# Mutating a minibinder against an Acetobacter outer membrane protein

The target was an outer membrane protein from Acetobacter, possibly a single domain of it.

Target sequence: MTRLSILGGCLFLLANGGGAAWAQKPPPASAPPQEAPAPQVVVPDAGTWDVKQSDSKDGGAFCQLEGTFSDGRKLALLTGQRTYPHHTLMVEETSWPDMTGENIKLIFQSAKADKWQQSYNMFGANDTLSTTLDIDDLRILFTGLTHSGWLVIGFPTGDEDTWVLNMLGFMEKAKDFRTCVSRVTEIEGAI

Starting binder sequence: MFSKFYKIINIPLSDDDYILIIIFSDDDDDDDDKLLAVVVQIKINGKTYNKSFKITRKDLKKII

In silico complex, binder last:
């Protein structure tokens, strides 16, 4: 990896073809300079979380926890009656190319201070990245996600920009997911 | 929710050894020549091996 950071950061703001289309006639010079509009602070929209039990001919009953975010971003967990104790973590973006055969590292962390971080080696299948977690890894993930107000997902081995996901609503649906998993596995406290 | 169809096959070999296959499909088409993306995880003697690849439904049936 090169150490050549972007050193000309201020030049990015000049790509705006100049203000020729804005032929402003300044008012008399009594006013302060007209300021550019304040940068808008864009808070990421909260995800829509859902829990679903599905029955599969080959896999028996399984539970899905899925967060859908803006820009076609999705985060999901799957646990099934016949696949327990194996759990599937999935990350997807609708515009991603076919990544089948790729192994891509992701870094999950909380935006609150440095309280939690996990790395995952994920495997591409079409436009989805997935990995299998054992129960201990899943419990660490759930604890981290529950305490993340905003989840940060980094893609250190690719050119995908870092994701910032607003996790509002996750905790209520995480409870439903645990209940679903206990039901389909018949194991109290399976997660 | 995800609109994708997938199947997960768990083949336990022993208490700690297994083959896990995740099969990805865009629909429930039965075409034997259709290429499916799969992720295979094999755990044997504490070591885990992972690979993803494309395989036809016909050839996948020969393995499972």
């Amino acid at each position: 990896m090169t150490r050549l950071s972007i050193l000309g950061g201020c030049l990015f703001l000049l790509a705006n073809g100049g203000g020729a289309a804005w032929a402003q006639k300044p008012p008399p010079a009594s006013a302060p300079p007209q300021e550019a509009p304040a940068p808008q602070v864009v808070v990421p929209d909260a995800g829509t979380w859902d829990v679903k039990q599905s029955d599969s001919k080959d896999g028996g009953a399984f539970c899905q926890l899925e967060g859908t975010f803006s820009d076609g971003r999705k985060l999901a967990l799957l646990t099934g009656q016949r696949t327990y104790p194996h759990h599937t973590l999935m990350v997807e973006e609708t515009s991603w190319p076919d990544m089948t055969g790729e192994n891509i590292k992701l870094i999950f962390q909380s935006a609150k201070a440095d309280k939690w971080q996990q790395s995952y080696n994920m495997f591409g299948a079409n436009d989805t990245l997935s990995t299998t977690l054992d129960i201990d890894d899943l419990r660490i993930l759930f604890t981290g996600l529950t305490h993340s107000g905003w989840l940060v997902i980094g893609f250190p081995t690719g050119d995908e920009d870092t994701w910032v996901l607003n996790m509002l609503g996750f905790m209520e649906k995480a409870k439903d997911f645990r209940t679903c998993v206990s039901r389909v596995t018949e194991i109290e406290g399976a997660i | 929710m995800f609109s994708k169809f997938y199947k997960i096959i768990n083949i336990p070999l022993s208490d700690d050894d297994y083959i896990l296959i995740i099969i990805f499909s865009d629909d429930d088409d039965d075409d034997d020549d259709k290429l499916l993306a799969v992720v295979v995880q094999i755990k044997i003697n504490g070591k885990t091996y992972n690979k993803s690849f494309k395989i036809t439904r016909k050839d996948l049936k020969k393995i499972i």

All structures and outcomes here are computed predictions, and none has been tested by experiment.

## The strands around target Phe123

The first mutant carried Asn50Gly, in the binder's fourth strand, and was predicted to bind better than the starting design. Asn50 had rested against target Phe123, which glycine only grazed. Meanwhile, binder Gln41 gained contacts with target Phe123 and Thr131 and a hydrogen bond to the backbone of target Thr132. Removing a side chain may have let the neighboring strand settle closer. This mutant became the template, the best design so far and the basis for further mutations.

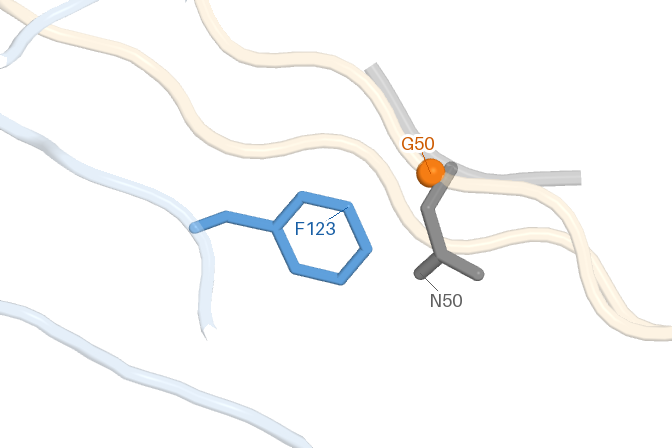
Asn50Gly beside target Phe123, with the old side chain in gray, the new residue in orange and the target in blue. Here and below, any dashes link polar atoms that lie close in one sampled model; only those that persist from model to model count as bonds in the text.

Phe2Tyr, Phe24Leu and Val39Ile together came out far behind in the prediction. In the template, binder Phe2 lay against target Asp50, Lys52, Gln64 and Glu66. Binder Phe24, in the second strand, covered target Met90, Ala125 and Thr128, while Val39, in the third, met target Phe123. The mutant could not be placed reliably, so there were no new contacts to explain why such conservative changes cost so much. The template was kept.

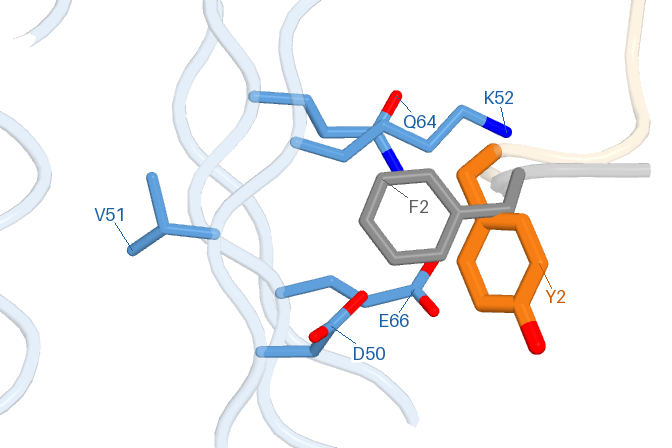
Phe2Tyr with target Asp50, Val51, Lys52, Gln64 and Glu66.

## The first and fourth strands

A mutant combining Ser3Asn, Asn10Glu and Lys51Ser was expected to be a much stronger binder. In the first strand, Asn10 had touched target Thr83 and hydrogen-bonded to the backbone of target Arg82. Glu10 bonded instead to target His86, whose ring can donate a hydrogen bond to a carboxylate. Binder Asn3 only brushed the target, and position 51 stayed at the fringe of target Phe123.

Elsewhere, binder Tyr6 reached target Thr83, binder Ile8 reached target His86, and binder Lys43 formed a salt bridge with target Asp137. These gains apparently outweighed contacts lost by binder Ile22 and Phe24, though no single mutation could be credited. All three joined Asn50Gly in the new template.

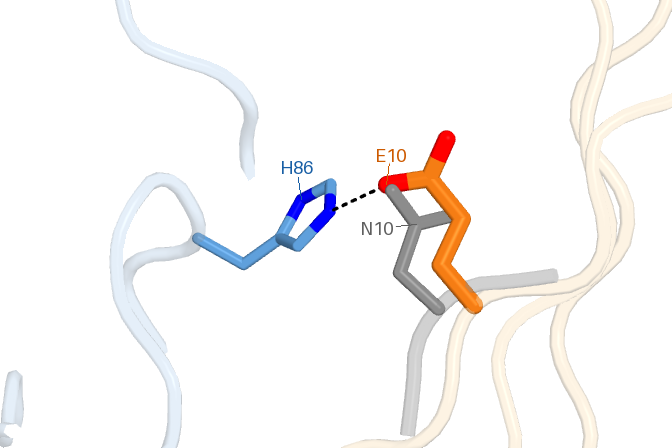
Asn10Glu beside target His86, with the old binder laid onto the new pose.

Phe53Ser, in the fourth strand, was predicted to be harmful. Both residues made only glancing contact with target Thr100, so the interface did not explain the result. The ring may have supported the binder's own fold. The mutation was dropped.

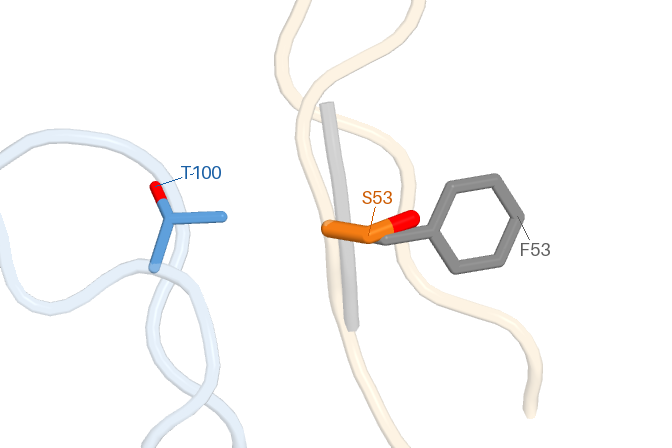
Phe53Ser near target Thr100.

With Lys7Asn, Ser51Glu and Phe53Asn, the design was predicted to bind far worse. Binder Lys7 had no steady partner, and Asn7 merely skimmed target Ser56, Asp58 and Gly59. The other two positions remained marginal. However, the binder shifted, and despite some new polar contacts, its Tyr6, Ile8 and Lys43 lost target Thr83, His86 and Asp134, respectively. Replacing Phe53 with a polar residue had already hurt once and plausibly contributed here. None of the three was kept.

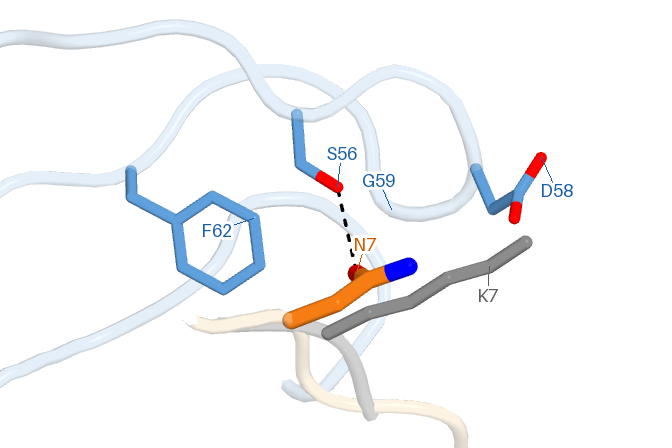
Lys7Asn near target Ser56, Asp58, Gly59 and Phe62, with the old binder laid onto the new pose.

## The N-terminal loop and the faces toward target His86 and Ala125

Lys4Thr was predicted to be harmless, leaving the design about level with the template. Lysine had only skirted target Phe62, and threonine did much the same with target Ser56 and Phe62, suggesting that this loop side chain contributed little. Binder Met1 lost contact with target Lys74 and Met90 at no evident cost. With nothing gained, the template retained lysine.

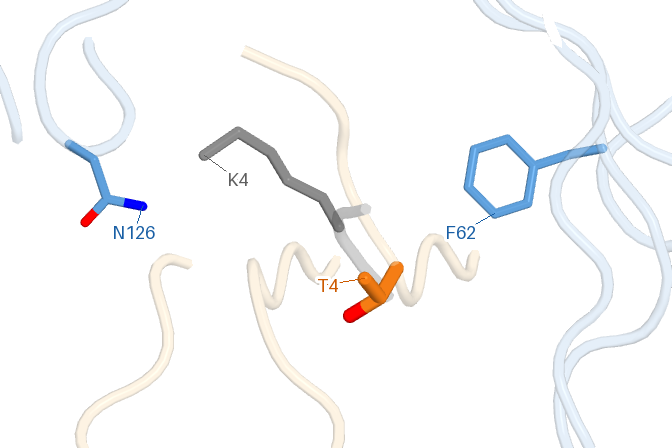
Lys4Thr with target Phe62 and Asn126.

The combination of Phe2Trp, Leu20Lys and Ala37Asn came out behind in the prediction. The larger Trp2 added contacts with target Asp50 and Val51 and a hydrogen bond to target Glu66, while binder Asn37 bonded to target Asn126. But Leu20 had touched both target His86 and Thr132, and lysine kept only the latter. Binder Tyr18 also left that histidine, and binder Lys43 lost its salt bridges to target Asp134 and Asp137. A charged side chain probably covered the histidine ring less well than leucine, and the new hydrogen bonds did not appear to repay the losses. The template stood.

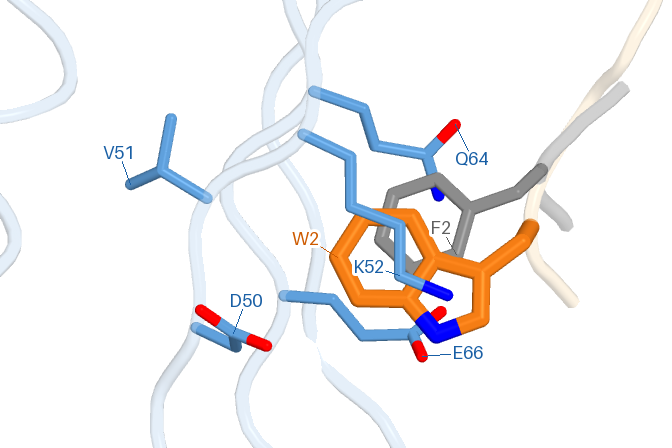
Phe2Trp among target Asp50, Val51, Lys52, Gln64 and Glu66.

Ile8Val, Phe24Tyr and Ala37Ser gave what was expected to be a weaker binder. The shorter Val8 still reached target Thr83 and His86. Binder Phe24 and Ala37 had both rested on target Ala125, whereas Tyr24 lay against target Met90 and Ser37 hydrogen-bonded to target Asn126. Trading nonpolar cover of an alanine for a surface hydrogen bond, for which water competes, may have been unfavorable. Binder Lys43 also lost its bridge to target Asp137. These mutations were set aside.

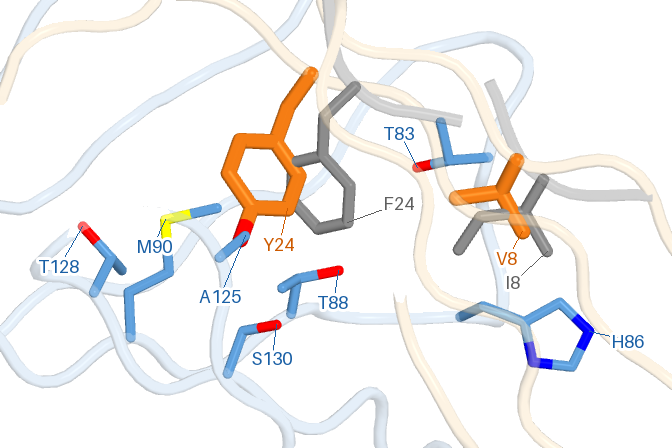
Ile8Val and Phe24Tyr with target residues including Thr83, His86, Met90 and Ala125.

Glu10Pro, Leu20Phe and Gln41Thr were jointly predicted to be very harmful. Proline gave up the hydrogen bond to target His86, and its lack of a backbone NH often disturbs a strand. Phe20 kept target His86 but lost target Thr132. Thr41 still bonded to that threonine but no longer reached target Phe123 or Thr131, as the longer glutamine had. The binder also moved on the target. Any of the three could have been responsible, and none was carried forward.

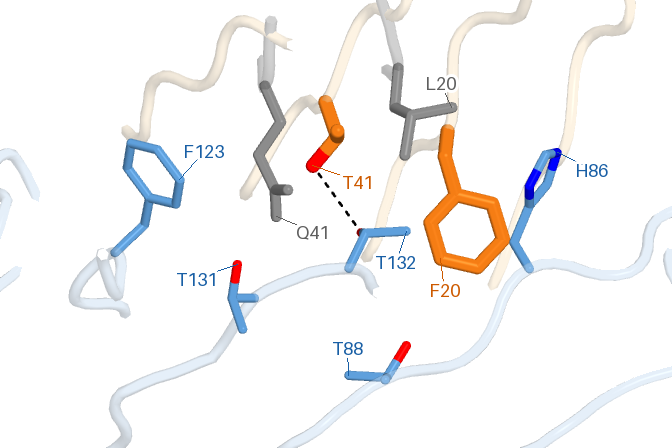
Gln41Thr and Leu20Phe with target His86, Thr88, Phe123, Thr131 and Thr132.

## The N-terminal segment and the third and fourth strands

The mutant with Met1Tyr, Phe2Gln and Gly50Ile was predicted to bind much worse. Flexible Met1 had nestled among target Lys74, Ala76, Met90, Val91 and Glu92, and Phe2 had lain across target Lys52, Gln64 and Glu66. Neither replacement held a steady contact. Ile50 did meet target Phe123, but the pose changed, and binder Ile8 and Leu20 lost target His86. Releasing the N-terminus and restoring bulk at position 50 were both plausible causes. The template was unchanged.

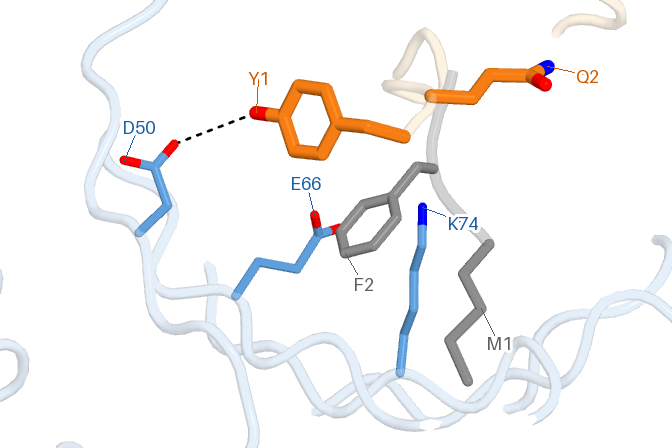
Met1Tyr and Phe2Gln near target Asp50, Glu66 and Lys74, with the old binder laid onto the new pose.

Lys43His, Thr48Ser and Gly50His put the design far behind in the prediction. No dependable bound structure emerged, leaving only the old contacts as clues. Binder Lys43 had paired with target Asp134 and Asp137, a job for which the shorter, mostly neutral histidine is poorly suited. Binder Thr48 had made a backbone hydrogen bond to target Asn121 and leaned on target Phe123. Serine may have offered that ring less surface, while His50 may have crowded it. The mutant was discarded.

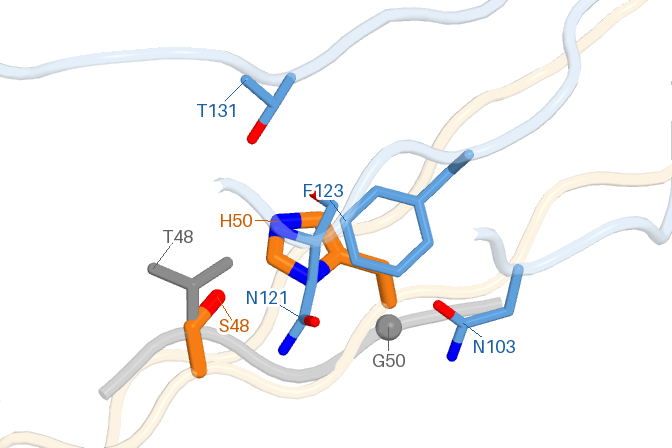
Thr48Ser and Gly50His near target Asn103, Asn121, Phe123 and Thr131, with the mutant laid onto the template's pose.

Phe2Ala, Tyr6His and Lys54Thr were expected to make a far weaker binder. Again, its position on the target was uncertain. Binder Tyr6 had contacted target Leu78, Thr83 and Thr88, hydrogen-bonding to the last. Binder Lys54 had formed a salt bridge with target Asp98, touched target Thr100 and bonded to target Asn126. Shorter side chains probably could not preserve these interactions, and alanine removed the ring at position 2, but the effects could not be separated. The template stayed.

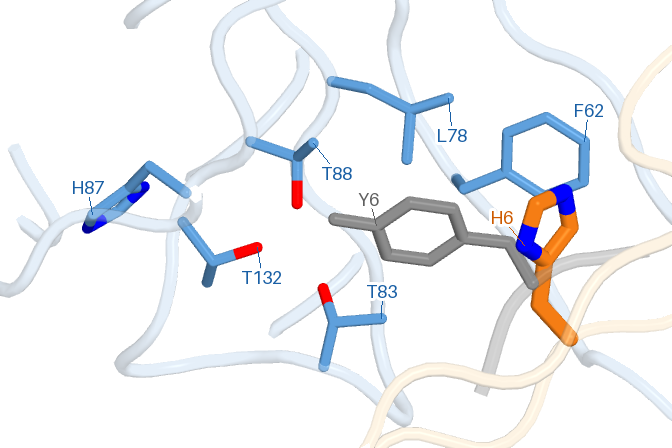
Tyr6His near target residues including Leu78, Thr83 and Thr88, with the mutant laid onto the template's pose.

## Nonpolar side chains along the strands

Val39Ile alone came out about even in the prediction. Isoleucine preserved the nonpolar contact with target Phe123 and added target Ala125, while binder Gln41 lost target Thr131. This suggested that Phe2Tyr, Phe24Leu or their combination lay behind the earlier setback involving Val39Ile, although the template had changed since then. Valine was retained.

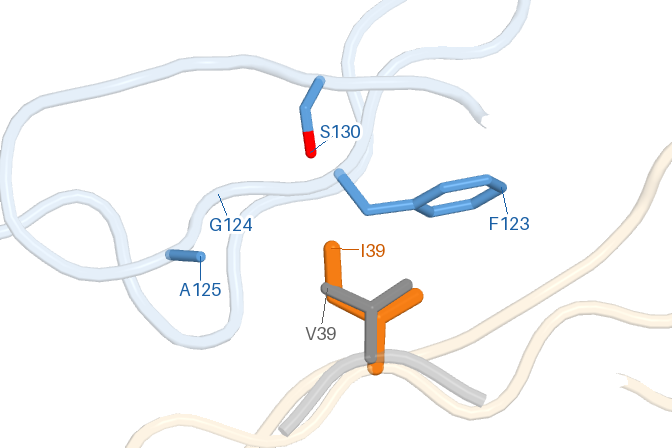
Val39Ile with target Phe123, Gly124, Ala125 and Ser130.

Tyr18Ala, Phe24Gln and Tyr49Ile were predicted to be strongly harmful as a group. Ala18 scarcely reached target His86, which tyrosine had covered, and Gln24 exchanged contact with target Ala125 for a hydrogen bond to target Asn126. Binder position 49 remained peripheral. Binder Ile8 also left target His86, so thinner cover of that ring was a possible cause, as was damage to the fold from removing aromatic residues. The mutations were not adopted.

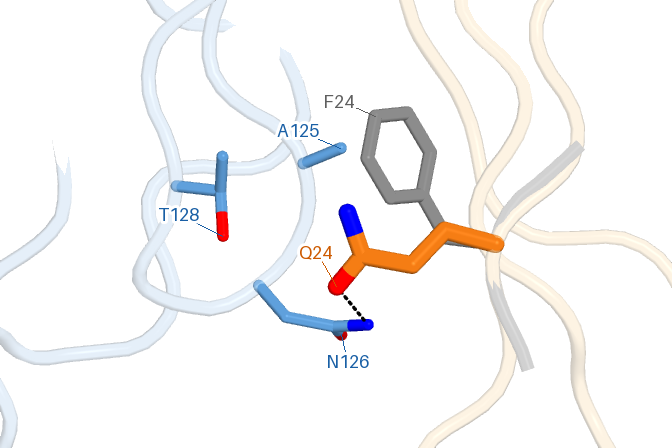
Phe24Gln near target Ala125, Asn126 and Thr128, with the old binder laid onto the new pose.

With Phe5Leu, in the first strand, the design was predicted to bind about as well as the template. Phenylalanine had lain against target Asp58, whereas leucine met target Leu78 and Thr83. Binder Asn3 gained hydrogen bonds to target Ala125 and Asn126, while binder Met1 and Phe2 lost some contacts. Gains and losses seemed to cancel, and the template kept Phe5.

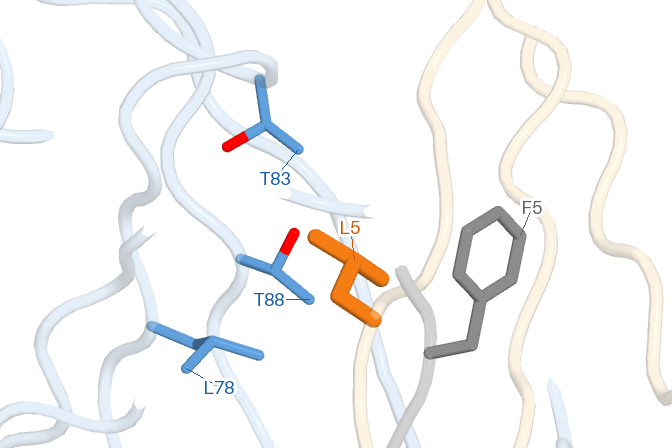
Phe5Leu near target Leu78, Thr83 and Thr88, with the old binder laid onto the new pose.

## The whole interface

The best design carried Ser3Asn, Asn10Glu, Asn50Gly and Lys51Ser. It was predicted to bind far better than the starting design, with a confidently modelled interface.

Final binder sequence: MFNKFYKIIEIPLSDDDYILIIIFSDDDDDDDDKLLAVVVQIKINGKTYGSSFKITRKDLKKII

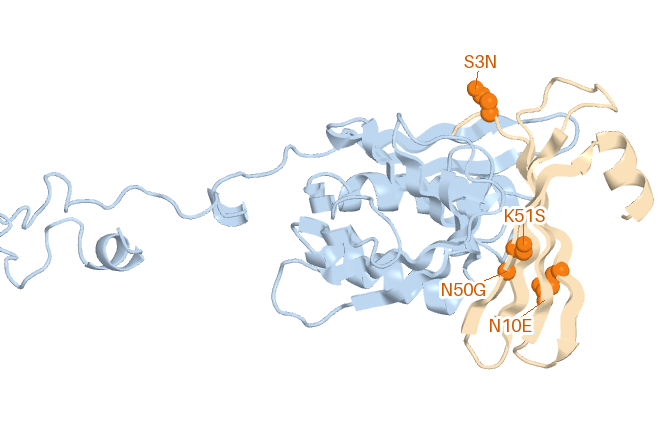
The final complex, with the target in pale blue, the binder in pale orange and side chains that differ from the start as orange spheres.

The predictions favored a binder that surrounded target His86 with nonpolar or aromatic side chains at positions 8, 18 and 20 and a hydrogen-bond acceptor, glutamate, at 10. Near target Phe123, they favored glycine at binder position 50, a long polar glutamine at 41, and valine or isoleucine at 39. Binder Lys43 and Lys54 supplied positive charge for the target's aspartates, while binder Met1, Phe2 and Tyr6 provided flexible nonpolar and aromatic contacts at the N-terminal end. Most of these preferences were inferred from combined mutations, so they remain tentative.

Lys4Thr and Phe5Leu were tolerated. The predictions argued against small polar replacements for binder Phe53, bulk at position 50, uncovering target His86, and trading the nonpolar contacts of binder Phe24 and Ala37 for hydrogen bonds to target Asn126.